A binder to this site on an OTU domain-containing protein from Macrosiphini aphids faces a mixed surface. Nonpolar side chains, largely on helices, lie among asparagines, a lysine and exposed backbone, and the problem is to bury the former without depriving the latter of hydrogen bonds.

The target sequence is: MPKKSKPLTTPKKLIDVLGDGNCWYRCISLWINGSEEHHELVRLKLYQFFMTDNRVRAYVGDIDSYLDINPLNVIGTWATDVEIFATALMLNTNIYIYSDYHKSWQLFGKNGNYKDGVRVNENCLYMCHINRNHYSVVADVNDK

The starting binder is a nanobody: EVQLVESGGGLVQAGGSLRLSCVASGIDLENQIVAWYRQPPGNERDWVATIIGDVTFYADSVKGRFTVSRDNAKNTLYLQMNSLEPEDTATYYCWDSYYDIWGQGTLVTVSS

Folding the sequences together gives this model.
């Protein structure tokens, strides 16, 4: 996908992944490994990051209590905004998510910030949040 | 034009080491998600390793033996391969995720 700097408009082309509790990790695997099949490795890497990163600890507080309720190390556990926040930190990259509910882009910044983006950038990951329960990769956006 | 050019392949004995290079032109690798794949003779391409920013990912089959790295000043992606086994024999390709482009490949043959 040759991506140039252009306005970050609505999603045009989506690449879907299996609609199970692993769809976030499948999307990340598709972006970084070229296929959704390495999603378990992505999940494991994020779990290890969760256990060691001070910024995640500051955001979550009691990691053990969080994992009791949200066992992200267990295959099939849905990612929440916490896991998305941690993914952006782990990969040191900005993550943009188009919400089909809000009809807008949301930024999970590599520094833990939240902001709207205005242009496509080749150092960012782009996903679409569908029906508030599924993620797909955004491969292209509309012109204008 | 964006191009990726692999080099450094060759014949090496089992237990040996080899370093592959992938030189990019037309893009800056610093801001890319880049990976190594390999295609064993008669098989499909298999993912080997990815680097994004300072973060690395490895296939189980190479973890602990291979190291992916990037030199931004040389715009070059590296794959350091240690403790090579005959099963590592393959054509190795570099790949850029954003542009979905591949190099021509470099052949690594590991003899017993």
């Amino acid at each position: 996908m040759p991506k140039k700097s252009k306005p970050l408009t609505t999603p045009k082309k989506l690449i879907d992944v299996l609609g199970d509790g692993n769809c976030w990790y499948r999307c990340i695997s598709l972006w970084i490994n070229g296929s959704e099949e390495h999603h378990e490795l992505v999940r494991l890497k994020l779990y290890q990051f969760f256990m060691t990163d001070n910024r995640v600890r500051a955001y979550v507080g009691d990691i053990d209590s969080y994992l009791d309720i949200n066992p992200l190390n267990v295959i099939g556990t849905w990612a929440t905004d916490v896991e998305i926040f941690a993914t952006a930190l782990m990969l040191n990259t900005n993550i943009y998510i188009y919400s089909d509910y809000h009809k807008s882009w949301q930024l999970f910044g590599k520094n833990g910030n939240y902001k709207d983006g205005v242009r496509v950038n080749e150092n960012c990951l782009y996903m679409c949040h569908i029906n508030r329960n599924h993620y797909s990769v955004v491969a292209d956006v509309n012109d204008k | 034009e964006v191009q990726l050019v692999e080099s450094g392949g060759g014949l090496v004995q089992a237990g040996g080491s080899l370093r592959l290079s992938c030189v990019a032109s037309g893009i800056d690798l610093e801001n890319q998600i880049v990976a190594w794949y390999r295609q064993p003779p008669g098989n499909e391409r298999d993912w080997v390793a990815t680097i994004i920013g300072d973060v690395t990912f490895y296939a189980d089959s190479v973890k602990g033996r291979f190291t992916v790295s990037r030199d931004n000043a040389k715009n070059t992606l590296y794959l350091q391969m240690n403790s090579l086994e005959p099963e590592d024999t393959a054509t190795y390709y570099c790949w850029d995720s954003y542009y979905d482009i591949w190099g021509q490949g470099t052949l690594v043959t590991v003899s017993s």

All structures and effects on binding described here are computed, not measured, and rest on a structure prediction model's assessment of the interface. Residues are numbered sequentially along each chain, without an antibody numbering scheme. Mutations are always in the binder, and each variant is compared with the working design, the best so far.

## Variant 1: positions 57, 58, 98 and 99

This variant has tryptophan in place of Phe57, histidine in place of Tyr58, arginine in place of Tyr98 and serine in place of Tyr99. On the target, Phe57 lies against Ile32, Leu41, Lys45 and Leu91, Tyr58 grazes Leu41, and the two CDR3 tyrosines reach Pro2, Trp31, Glu122 and Asn123. Predicted binding is far weaker, and no reliable pose remains to show which mutation is responsible.

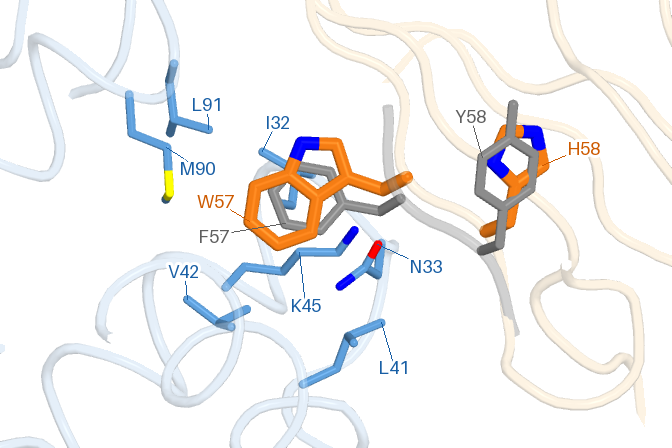
Tryptophan in place of Phe57 and histidine in place of Tyr58 (old side chains gray, new orange), near target Ile32, Leu41 and Lys45 (blue). In every panel, a dashed line is a polar contact in that particular model; only those that persist from model to model count as bonds in the text.

## Variant 2: position 56

Valine takes the place of Thr56, a CDR2 residue whose backbone hydrogen-bonds to target Lys45. Predicted affinity falls. Valine only brushes the lysine, perhaps because the backbone shifts.

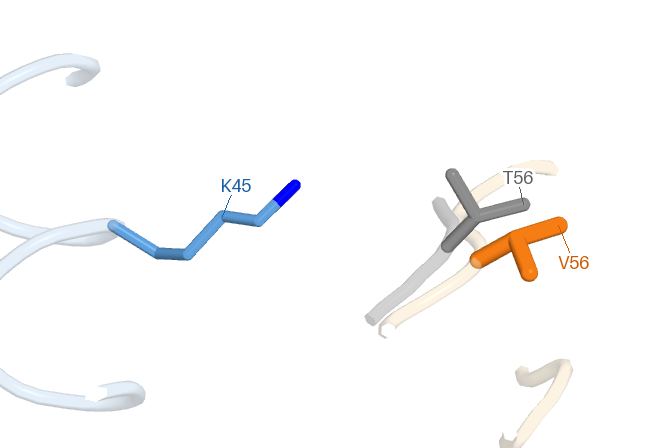
Valine in place of Thr56, beside target Lys45.

## Variant 3: position 50

Proline stands in place of Thr50, which hydrogen-bonds from CDR2 to the target's Asn33 and Ile32 backbone. The variant is expected to be a much weaker binder and cannot be placed confidently. Proline lacks the hydroxyl and may also distort the binder's backbone.

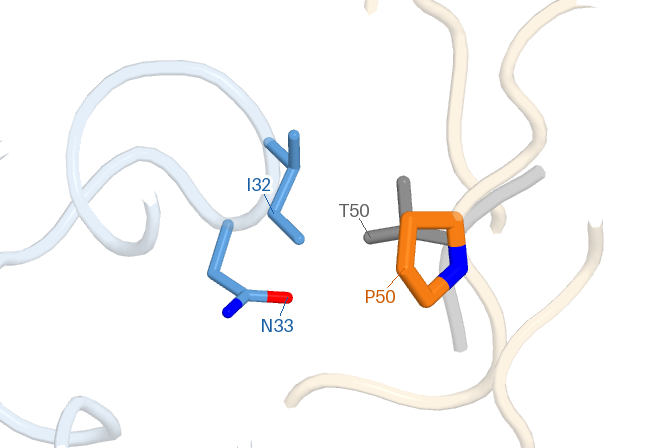
Proline in place of Thr50, beside target Ile32 and Asn33.

## Variant 4: position 57

Tyrosine in place of Phe57 adds a hydroxyl to the ring that meets target Ile32, Leu41, Lys45 and Leu91. Predicted affinity falls sharply, leaving no dependable pose. This largely nonpolar patch probably cannot accommodate the polar tip.

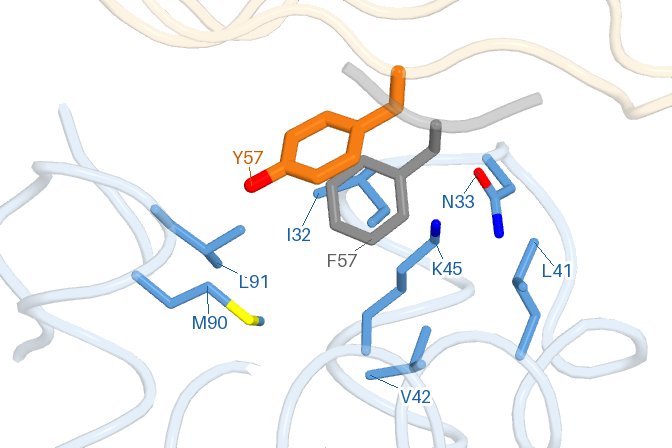
Tyrosine in place of Phe57, among target Ile32, Leu41, Lys45 and Leu91.

## Variant 5: positions 52 and 97–99

Leucine in place of Ile52 accompanies asparagine, aspartate and arginine in place of Ser97, Tyr98 and Tyr99. Ile52 touches target Leu91 and Thr93, Ser97 bonds to the backbone of target Trp31, and both tyrosines meet target Glu122. Predicted binding is much weaker. With no trustworthy pose, the cause is unresolved.

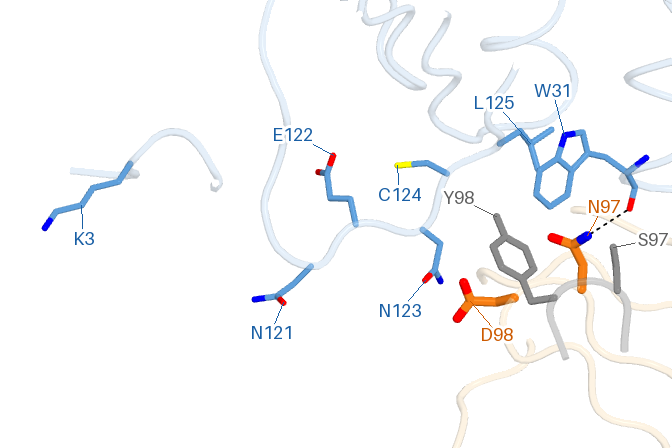
Aspartate in place of Tyr98 and asparagine in place of Ser97, near target Trp31, Glu122 and Asn123.

## Variant 6: positions 55 and 58

Leucine takes the place of Val55, which rests on target Leu91, and glutamate that of Tyr58, which skims target Leu41. Predicted affinity rises, and this becomes the working design. Leu55 reaches target Met90 and Glu58 stays peripheral, while binder Tyr98 trades contact with target Trp31 for a hydrogen bond to target Asn123. Leucine's longer reach may help, though it is not tested alone.

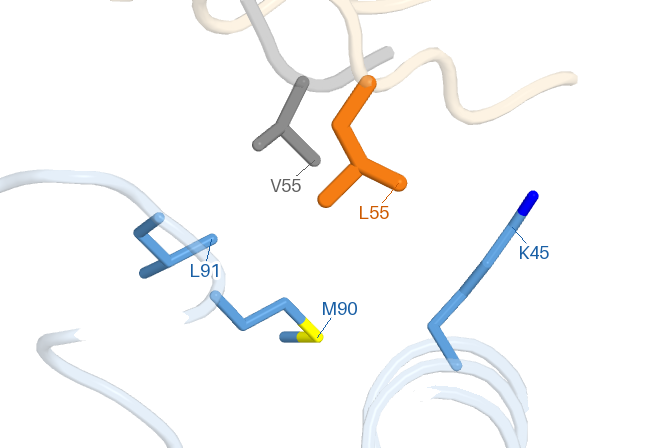
Leucine in place of Val55, near target Lys45, Met90 and Leu91.

## Variant 7: position 33

In CDR1, proline stands in place of Ile33, which contacts target Ile32. Predicted binding is stronger, and the mutation is kept. Proline touches both Trp31 and Ile32 of the target, while binder Ile52 gains target Trp31 and binder Tyr98 gains target Met1. The compact ring may let the surfaces settle closer.

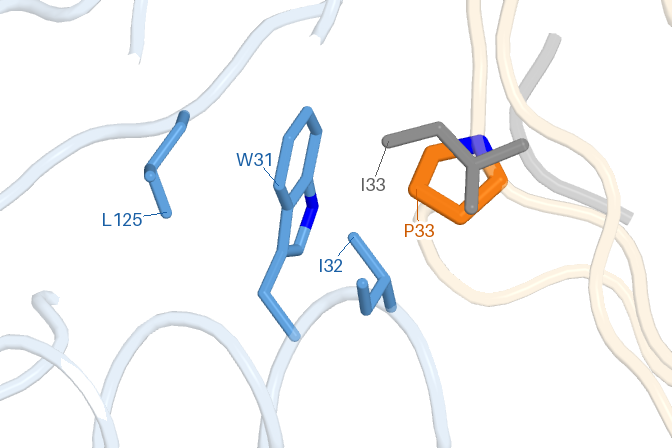
Proline in place of Ile33, near target Trp31, Ile32 and Leu125.

## Variant 8: positions 28, 33, 97 and 98

Threonines in place of Asp28 and Ser97 join phenylalanine in place of Pro33 and leucine in place of Tyr98. Asp28 has no steady partner, Pro33 and Ser97 both touch target Trp31, and Tyr98 meets target Met1, Pro2 and Asn123. This variant is expected to be a stronger binder, and all four mutations carry forward.

Phe33 spans target Ile32, Thr93 and Leu125, and Leu98 lies against target Trp31, Asn123 and Leu125. Thr97 keeps serine's hydrogen bond to the target Trp31 backbone and touches target Ile32, while Thr28 stays unengaged. Fuller nonpolar coverage around Leu125 plausibly outweighs contacts lost by binder Ile52 and Trp95.

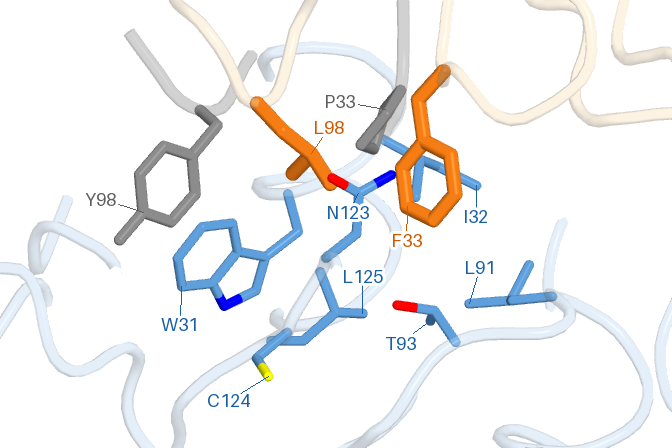
Leucine in place of Tyr98 and phenylalanine in place of Pro33, near target Trp31, Ile32, Thr93 and Leu125.

## Variant 9: positions 50, 56, 57 and 95

Phenylalanine, serine, methionine and serine stand in place of Thr50, Thr56, Phe57 and Trp95, respectively. The threonines hydrogen-bond to the target, Phe57 covers the patch around target Leu41, and Trp95 rests on target Gly34. Predicted affinity drops steeply, and the pose becomes uncertain. Several anchors change together, so none can be singled out.

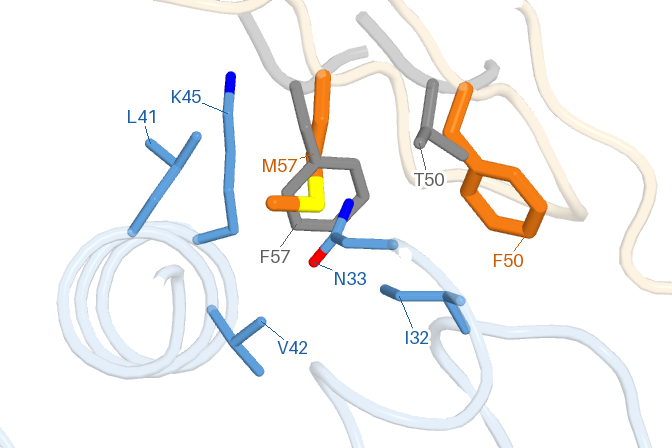
Methionine in place of Phe57 and phenylalanine in place of Thr50, near target Ile32, Asn33 and Leu41.

## Variant 10: positions 33 and 97–99

This variant puts tyrosine in place of Phe33, aspartates in place of Thr97 and Leu98, and histidine in place of Tyr99. The first three together cover target Trp31, Ile32 and Leu125, while Tyr99 grazes target Asn123. Predicted binding is far weaker, with no credible pose. Burying carboxylates against nonpolar surface is one likely cost.

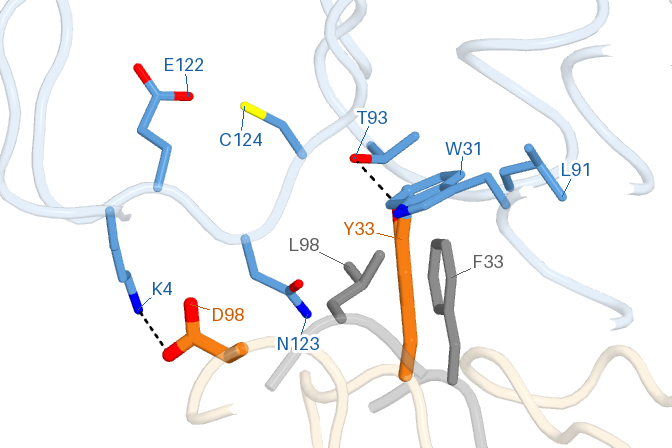
Tyrosine in place of Phe33 and aspartate in place of Leu98, near target Trp31, Thr93 and Asn123.

## Variant 11: positions 50 and 55

Serine takes the place of Thr50, partner of target Ile32 and Asn33, and glycine that of Leu55, which leans on target Lys45 and Met90. A much weaker binder is expected. Serine keeps the bond to Ile32 but loses that to Asn33, and glycine scarcely reaches the target. Either loss could contribute.

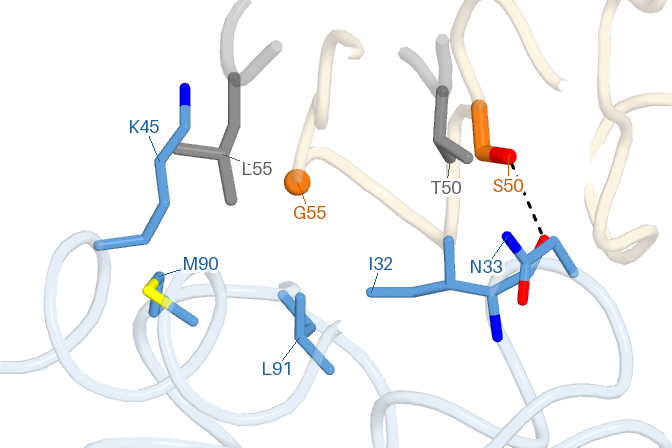
Serine in place of Thr50 and glycine in place of Leu55, near target Ile32, Asn33 and Met90.

## Variant 12: position 50

Glutamine in place of Thr50 offers target Ile32 and Asn33 a longer polar partner. Predicted affinity falls greatly. Both hydrogen bonds survive, but binder Phe57 loses target Val42 and binder Thr97 loses target Ile32, suggesting that the added length disturbs neighbouring packing.

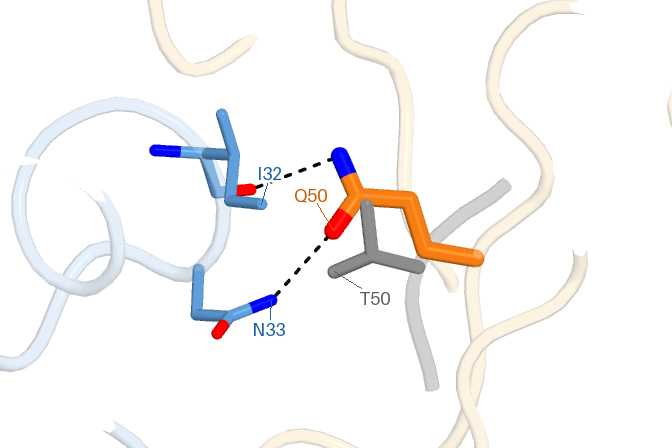
Glutamine in place of Thr50, beside target Ile32 and Asn33.

## Variant 13: position 58

Valine stands in place of Glu58, which only skims target Leu41. Predicted binding is essentially unchanged, and the working design keeps glutamate. Valine's contact is equally marginal, which probably explains the tolerance.

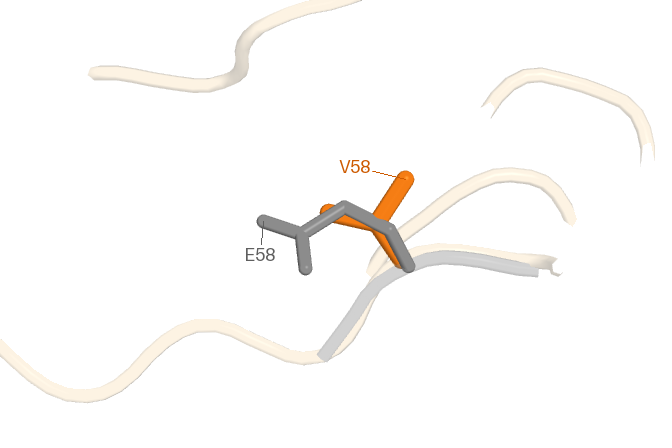
Valine in place of Glu58, with no target residue near enough to draw.

## Variant 14: positions 31, 55, 95 and 99

Arginine, glutamine, phenylalanine and lysine stand in place of Asn31, Leu55, Trp95 and Tyr99. The Asn31 backbone bonds to target Asn123, which Tyr99 grazes; Leu55 meets target Lys45 and Met90, and Trp95 meets target Gly34. Predicted binding weakens greatly. Arg31 and Phe95 make no lasting contact, Gln55 retains only Met90, and binder Tyr37 and Thr50 lose their bonds to target Asn33. The damage appears widely distributed.

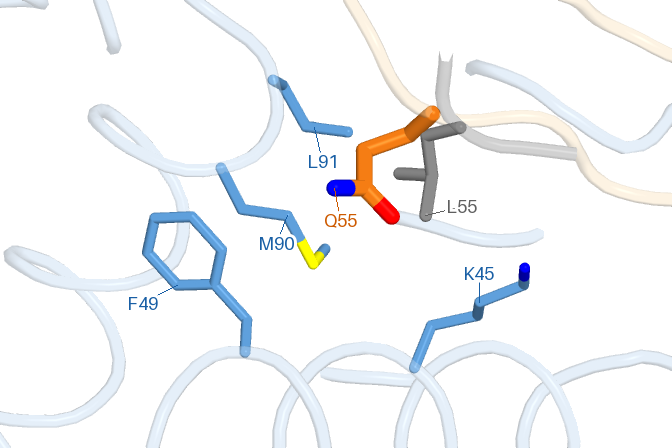
Glutamine in place of Leu55, near target Lys45, Met90 and Leu91.

## Variant 15: position 33

Valine takes the place of Phe33, which spans target Ile32, Thr93 and Leu125. The variant is expected to be a far weaker binder. Valine touches only Ile32, implying that the ring's reach matters in this working design.

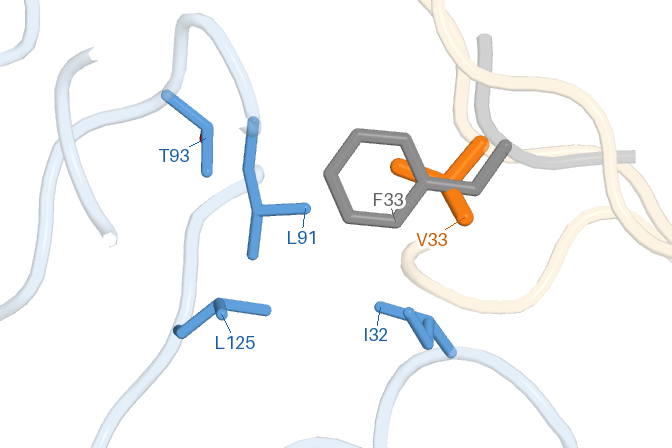
Valine in place of Phe33, near target Ile32, Thr93 and Leu125.

## Variant 16: position 50

Valine in place of Thr50 exchanges a hydroxyl for a methyl beside target Ile32 and Asn33. Predicted affinity falls sharply. Both hydrogen bonds vanish, and binder Thr97 loses its packing against Ile32. Since the two side chains are similar in shape, the missing hydroxyl is the likely cause.

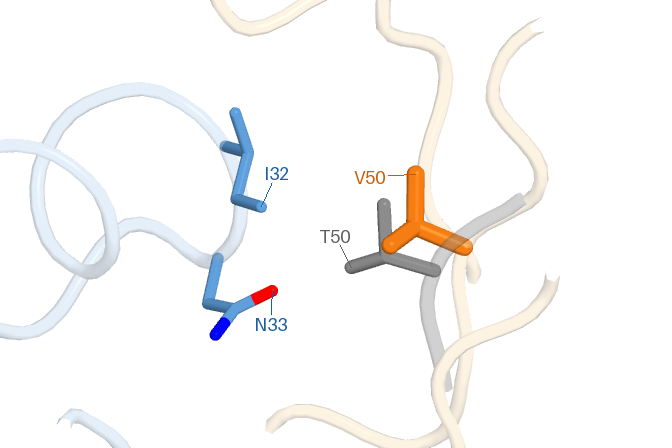
Valine in place of Thr50, beside target Ile32 and Asn33.

## Variant 17: positions 31 and 58

Tyrosine takes the place of Asn31, whose backbone bonds to target Asn123, and methionine that of the peripheral Glu58. Predicted binding is weaker. Tyr31 merely brushes Asn123, and Met58 remains marginal, so the lost hydrogen bond is the likelier explanation.

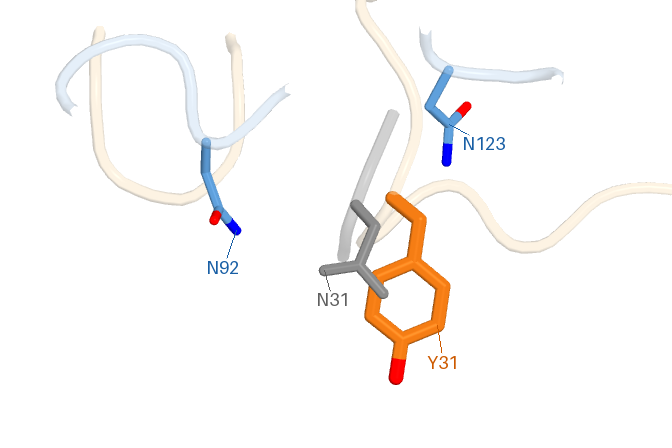
Tyrosine in place of Asn31, near target Asn92 and Asn123.

## Variant 18: position 33

Threonine stands in place of Phe33, the ring against target Ile32, Thr93 and Leu125. Predicted affinity falls steeply. Like valine, threonine reaches only Ile32 and seems too short to span the patch. Binder Ile52 also loses Ile32, although binder Tyr99 gains target Lys3.

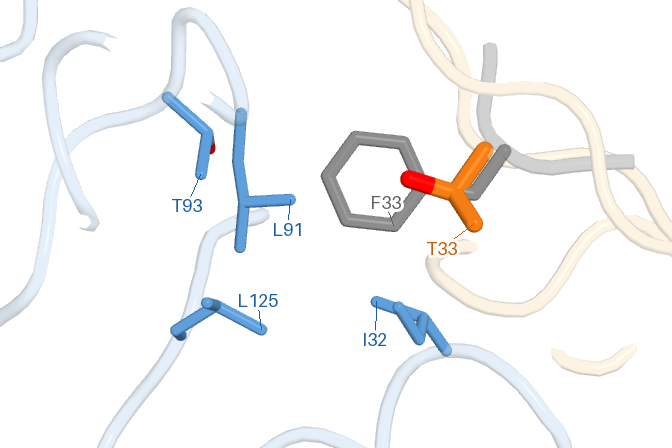
Threonine in place of Phe33, near target Ile32, Thr93 and Leu125.

## What the predictions favor

The best design is variant 8, whose predicted binding is far stronger than the starting nanobody's and whose interface is modelled with confidence. It differs from the start by Thr28, Phe33, Leu55, Glu58, Thr97 and Leu98.

Its sequence is: EVQLVESGGGLVQAGGSLRLSCVASGITLENQFVAWYRQPPGNERDWVATIIGDLTFEADSVKGRFTVSRDNAKNTLYLQMNSLEPEDTATYYCWDTLYDIWGQGTLVTVSS

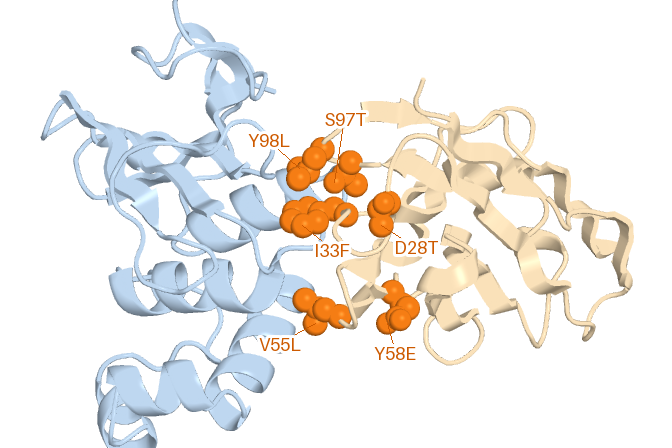
The final complex, with the target pale blue, the binder pale orange and side chains that differ from the start as orange spheres.

The predictions favor a closely fitted polar centre flanked by nonpolar packing. At the centre, binder Thr50 hydrogen-bonds to target Ile32 and Asn33, and both its hydroxyl and its size appear necessary. The binder's framework residues Tyr37 and Trp47 also bond to Asn33, though neither is varied.

On one flank, the models favor Phe57 against the target helix bearing Leu41 and Lys45, with Thr56 keeping its backbone bond. On the other, they favor Phe33 reaching target Thr93 and Leu125. Nonpolar Ile52, Leu55, Trp95 and Leu98 and hydrogen-bonding Asn31 and Thr97 complete the binder's surface, although the evidence for them comes only from combined mutations. Position 58 appears permissive.

The changes to avoid, by these predictions, are a longer or nonpolar residue at binder position 50, valine or threonine at 33, valine at 56 and a ring hydroxyl at 57. Charged residues at 97 and 98 also look unfavorable, with less certainty.